Mutating a minibinder against a Salinimicrobium nucleotidyltransferase substrate binding protein

Target sequence (possibly one domain of the protein): MEQVRWKQRFNNLEKAFQKLKRGLDLFDFELYQEKRVDLRENLDTENEQFLMGELEQLDLEREGLIQRFEYTFELFLLTMKDYMKFTGEAPEEISGNSGILKKALSRGIIEDHDGWRKMLKSRNLTSHTYNEETADEITRDIIEIFFPLMQKLYITLEQQYFK

Starting 79-residue binder: SRSEKLIALFVLEVGQQRRRFEKIGRLARSASEIDDPEVRREALEGVREQAEELAEYAAASLGRYAPEILEAMREEAQQ

A model of the two together, with the target as the first chain:
């Protein structure tokens, strides 16, 4: 049987979603924050170069998690778009990210439109404005809000995949 | 001292790695209990990949901290 376009997109989404999940399974936000504080409190002229390097490594770990989130979020949007095109929606009604989310809500594909819109806003912030406080807030939101919403949508799309 | 600060920071790092490893053990137990053989195999493969990533992280962390600690100890011995 030939795979349809949205099912090929879903296969890529599955890989990205599982990679994000594995990163979140091992990430401890509180220990990450404690390590940052400890590194900063021990900065001095004798250790500055090494400890600044360790702080940069910590930033890269957080940034890697955010990048997995951004990629996975993009694939969710594209998969929803491809699925809705397959099921007969006109391309002009699912144009742009807001159009995709609005139609997905009306079709019952997602139930928490406000949560998904916050996710879209947060993704846009990571691509444009970057400071430690904003990045930490987005990381917390990924763990507490966005990933649970992604998991619900993943289950919904997976059910459609096997119909 | 400088070496003592670096050692304390490395101990914290090792503690975090230990917690991640313990979680990998729990994930492996959960995966081994899956009834569907194909789903179980894929879940265990994911756990193996996570374990390999942690081992690489730990080796890199040790590779950065150990030379710095030893250098600090040698400098302190010369004072």

The site was mostly helical, with a loop carrying target Asp44, Glu46 and Asn47. It mixed nonpolar target residues (Leu26, Leu31, Leu39, Phe50, Leu51) with charged ones (Arg22, Lys35, Asp38, Glu54, Glu61), and the binder met it with helices 1 and 2. Every structure and outcome here was computed, and none came from a lab measurement. Each round mutated the parent sequence, meaning the best binder so far, and was compared with it.

Round 1. Arg2Gln + Arg20His was predicted to rank far below the parent sequence. In helix 1, binder Arg2 had packed against target Glu46 and Asn47 and hydrogen-bonded to the latter, while binder Arg20 only grazed target Leu26. The variant could not be placed reliably. Losing a long, positive side chain beside an acidic loop may have mattered, but the mutations were not separated.

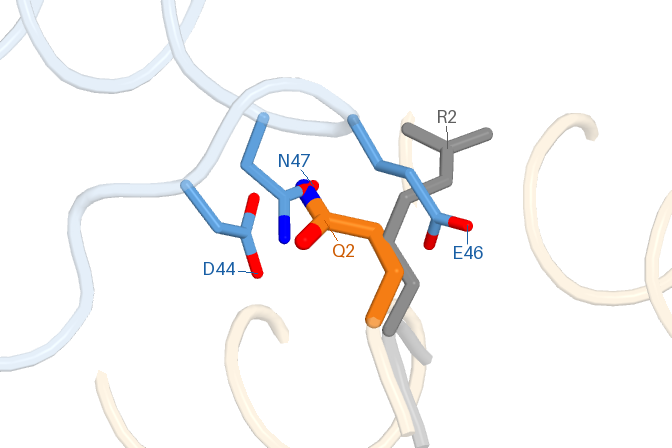
Arg2Gln overlaid on the parent pose near target Asp44, Glu46 and Asn47, with the old side chain gray, the new one orange and target residues blue. Throughout, dashed lines are the polar contacts of just the one model drawn; a bond that most other predictions lack is treated as absent in the text.

Round 2. With Leu6Lys + Leu9Ile, predicted recognition of the target was far poorer. These helix 1 leucines had made broad contact, Leu6 with target Asn47 and Phe50, and Leu9 with target Asp38, Leu39, Asn42 and Leu51. No dependable binding mode emerged. Lysine brings charge to a largely nonpolar patch and isoleucine branches closer to the backbone, so either could have spoiled the fit.

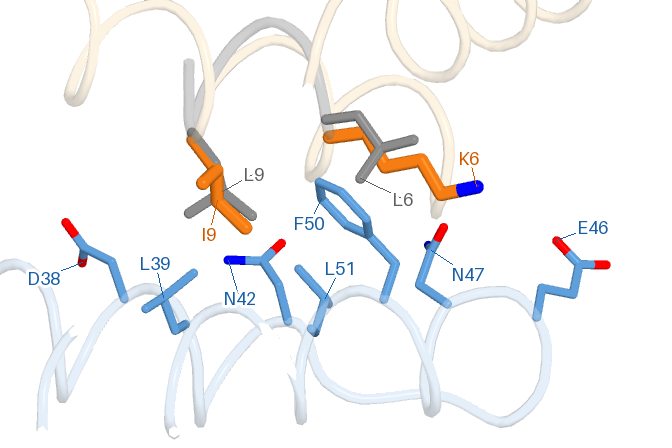
Leu6Lys + Leu9Ile overlaid on the parent pose near target Leu39, Asn42, Asn47, Phe50 and Leu51.

Round 3. For Tyr65Arg + Glu68Tyr, predicted affinity was greatly diminished. Both original helix 2 residues had rested against target Phe50, with binder Tyr65 also touching target Glu54. The variant's position was uncertain, suggesting that a ring at 68 could not substitute for one at 65, although either mutation might have done the harm.

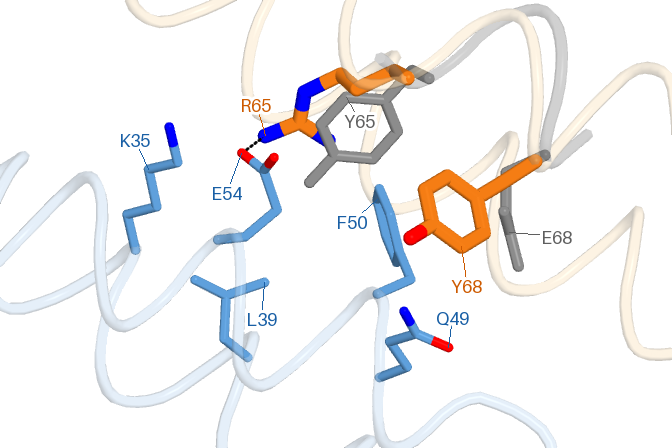
Tyr65Arg + Glu68Tyr near target Phe50 and Glu54.

Round 4. The computation placed Arg2Tyr + Tyr65Leu well beneath the parent sequence. It removed the arginine that hydrogen-bonded to target Asn47 and the ring that lay against target Phe50, leaving no trustworthy complex. Leucine is nonpolar but lacks a flat aromatic face, and tyrosine lacks arginine's charge. Either loss could explain the result.

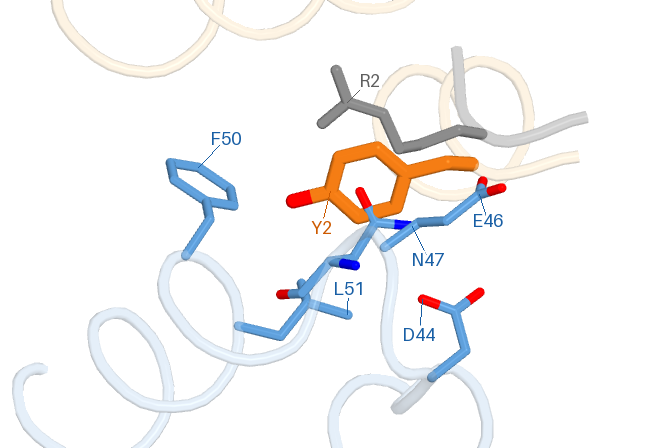
Arg2Tyr overlaid on the parent pose near target Asp44, Glu46 and Asn47.

Round 5. In the Gln50Val + Tyr57Gln variant, modelled recognition was much weaker. On helix 2, binder Gln50 had leaned on target Arg22 and Leu26, while binder Tyr57 had hydrogen-bonded to target Lys35 and Glu61 and packed against the latter. The variant found no clear placement, perhaps because both replacements had less reach.

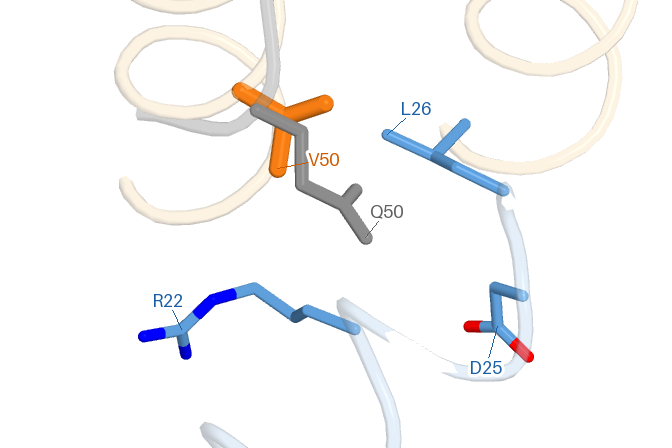
Gln50Val overlaid on the parent pose near target Arg22, Asp25 and Leu26.

Round 6. Ile24Thr improved predicted affinity and was carried forward. In helix 1, Ile24 had touched target Leu26, whereas the smaller, more polar threonine made no lasting target contact. Binder Leu54 now packed against that leucine, while binder Tyr57 lost its hydrogen bond to target Lys35 and binder Tyr65 its contact with target Glu54. The binder may have settled differently, but these contacts alone did not explain the gain.

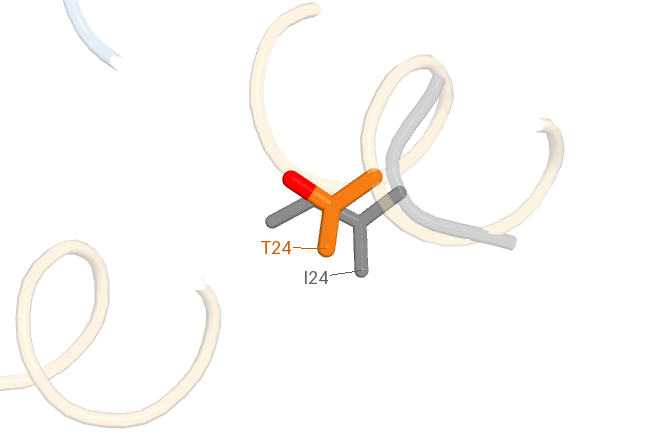
Ile24Thr, with the old binder overlaid on the new pose and no target residue near enough to draw.

Round 7. Lys5Glu fell far below the new parent sequence in the predicted ranking. Binder Lys5, in helix 1, had formed a salt bridge with target Asp44, packed against target Asn42 and hydrogen-bonded to its backbone. With glutamate, the complex was poorly defined. Reversing the charge probably turned attraction into repulsion and also removed a hydrogen-bond donor.

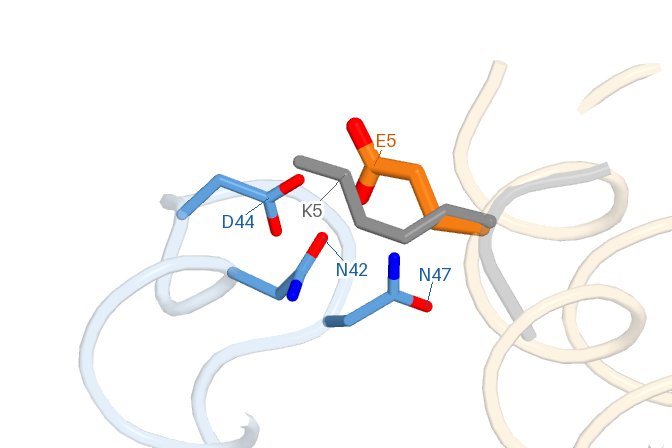
Lys5Glu overlaid on the parent pose near target Asn42, Asp44 and Asn47.

Round 8. With Glu13Gly, the binder was predicted to recognize the target far less well. Binder Glu13 had formed a salt bridge with target Lys35, and the variant had no convincing placement. Glycine cannot make that bridge and also tends to destabilize helices, so both lost attraction and a looser helix 1 were plausible causes.

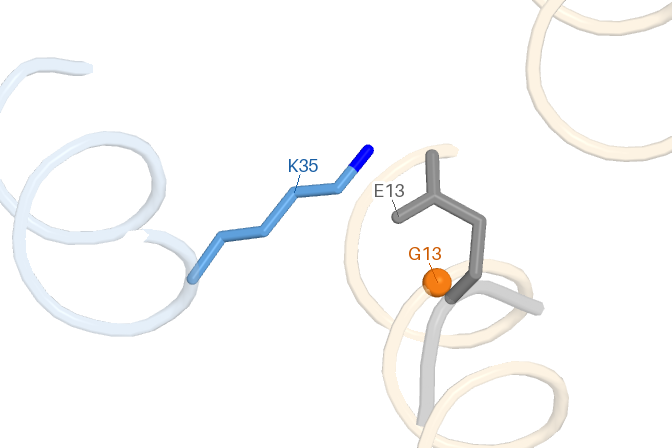
Glu13Gly near target Lys35.

Round 9. Expected affinity dropped sharply for Thr24Ile + Glu68Arg. Binder Thr24 had made no regular target contact, binder Glu68 had rested on target Phe50, and the variant could not be positioned with confidence. Restoring Ile24 made this simply the starting binder plus Glu68Arg. Since the starting binder had a defined interface, the arginine was the likely cause.

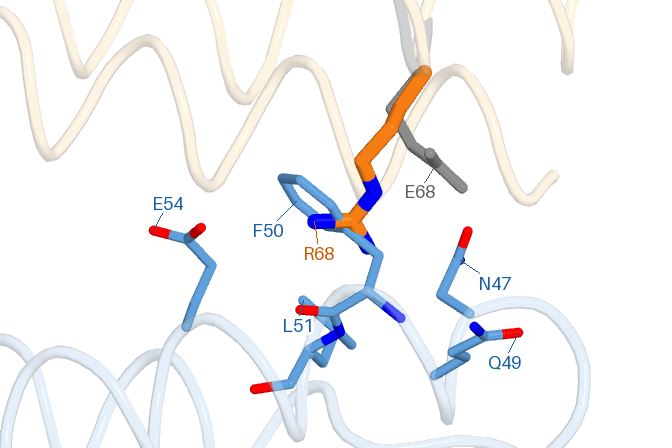
Glu68Arg overlaid on the parent pose near target Gln49, Phe50 and Glu54.

Round 10. The prediction put Leu6Ser + Leu9Thr a long way behind the parent sequence. Binder Leu6 had packed against target Asn47 and Phe50, and binder Leu9 now lay against target Asp38 and Asn42. The smaller, polar replacements gave no reliable arrangement, probably because they offered too little surface for packing.

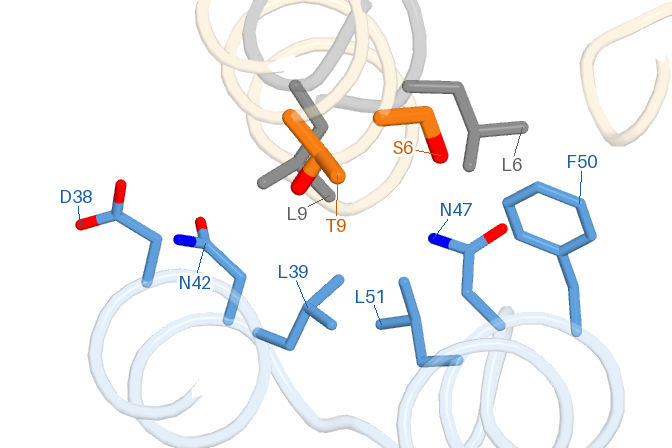
Leu6Ser + Leu9Thr overlaid on the parent pose near target Asp38, Asn42, Asn47 and Phe50.

Round 11. In the Arg19Lys + Arg64Met variant, computed recognition was far worse. Binder Arg19, in helix 1, had touched target Leu31 and formed a salt bridge with target Glu34. Binder Arg64, in helix 2, had paired similarly with target Glu54 and touched target Gln57. The variant's binding mode was unresolved. Lysine keeps the charge and methionine does not, making position 64 the more obvious suspect, though this pair could not prove it.

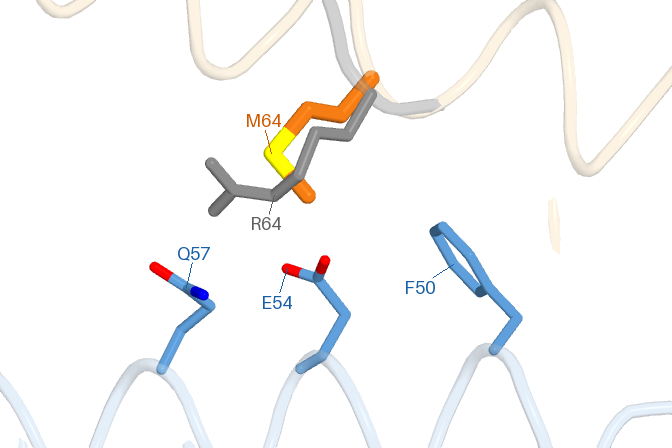
Arg64Met overlaid on the parent pose near target Phe50, Glu54 and Gln57.

Round 12. For Leu6Ser alone, predicted affinity was severely reduced. Without the leucine that met target Asn47 and Phe50, no credible complex formed. This mutation was thus enough to account for round 10, leaving the effect of Leu9Thr unknown. Together with the lysine variant, it suggested that position 6 needed nonpolar bulk.

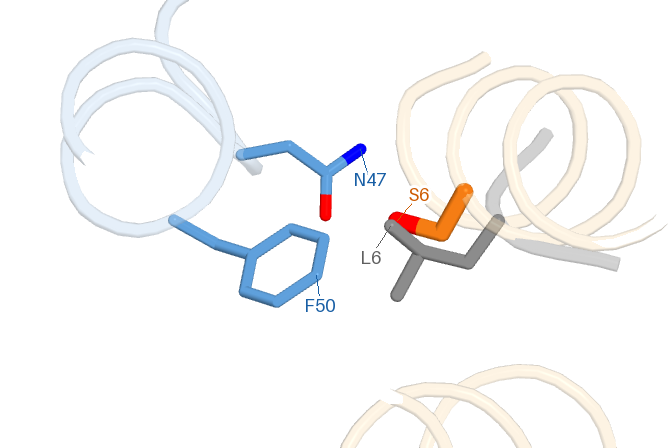
Leu6Ser overlaid on the parent pose near target Asn47 and Phe50.

Round 13. Arg64His was computed to rank much lower than the parent sequence. The binder's placement became uncertain without the arginine that had paired with target Glu54. Histidine is shorter and mostly uncharged at neutral pH, so, like methionine in round 11, it probably could not sustain the salt bridge.

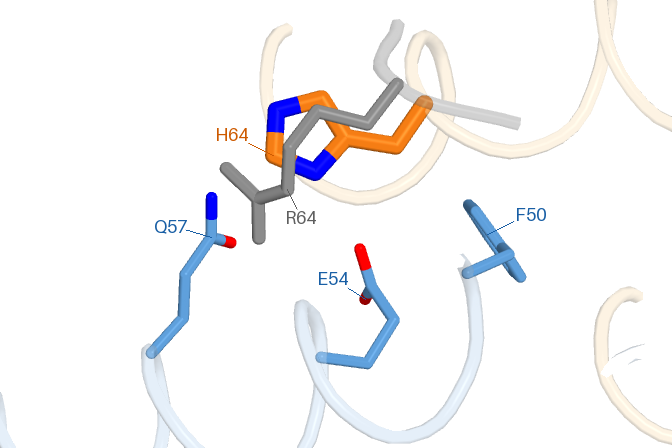
Arg64His near target Phe50, Glu54 and Gln57.

Round 14. With Ala8Phe + Gly46His, predicted recognition improved, and both mutations were kept. Neither original residue had made persistent target contact. Binder Phe8, in helix 1, just brushed target Asn42, while binder His46, in helix 2, hydrogen-bonded to target Lys21 and Asp25. Binder Arg20 also gained a hydrogen bond to the backbone of target Leu26. Histidine can donate and accept hydrogen bonds, which may suit this mixed-charge patch, but its contribution was not isolated.

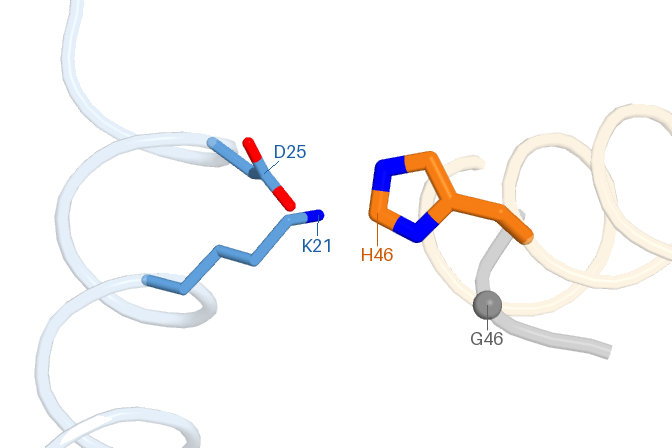
Gly46His near target Lys21 and Asp25.

Round 15. Gln16Tyr + Glu45Arg raised predicted affinity, and both were retained. In helix 1, Gln16 had touched target Leu31 and Lys35 and hydrogen-bonded to the backbone of that leucine. Tyrosine stayed against target Lys35 and hydrogen-bonded to target Asp38 instead, plausibly because a ring tipped with a hydroxyl can serve both partners. Binder position 45, in helix 2, had no consistent target contact before or after, though an indirect effect of its charge reversal remained possible.

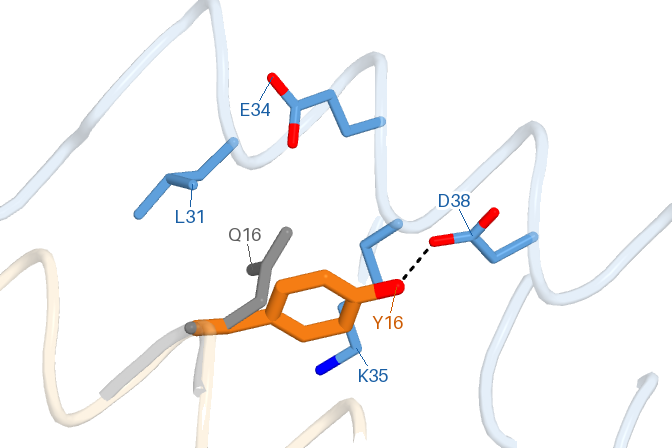
Gln16Tyr near target Leu31, Glu34, Lys35 and Asp38.

The best design carried Ala8Phe + Gln16Tyr + Ile24Thr + Glu45Arg + Gly46His. It was predicted to rank far above the starting binder, with a confidently modelled interface.

Final binder sequence: SRSEKLIFLFVLEVGYQRRRFEKTGRLARSASEIDDPEVRREALRHVREQAEELAEYAAASLGRYAPEILEAMREEAQQ

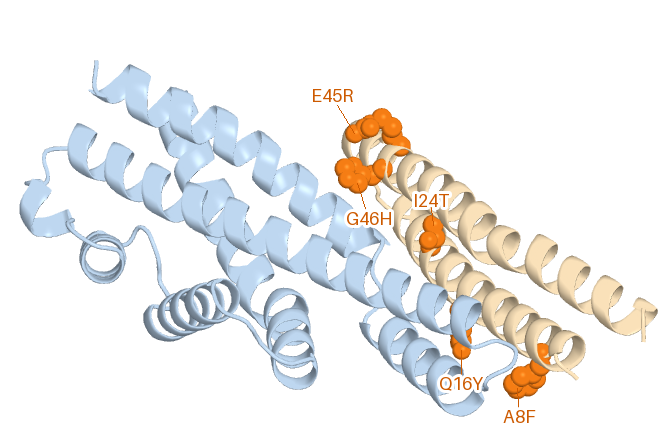
The whole final complex, with the target pale blue, the binder pale orange and side chains that differ from the start as orange spheres.

For this target, the predictions favored nonpolar packing flanked by matched charges. The clearest evidence, from single mutations, supported a bulky nonpolar residue at binder position 6 against target Phe50, positive side chains at 5 and 64 for target Asp44 and Glu54, and an acidic one at 13 for target Lys35. Arg64 was favored even though it lay near the like-charged target Lys35 in the final model. Threonine was preferred to isoleucine at 24, and glutamate to arginine at 68.

Paired mutations gave weaker support for binder Arg2 at the target's loop, Leu9 against target Leu51, Arg19 at target Glu34, Tyr57 at target Glu61 and Tyr65 against target Phe50. They also pointed to hydrogen-bonding rings at 16 and 46, reaching target Asp38 and Lys21. Binder Glu49 and Glu53, which formed salt bridges with target Arg22, and Leu54, which packed against target Leu26, were never varied. The predictions argued against making position 6 small or charged, placing an acid opposite target Asp44, and removing the charge at binder positions 13 or 64.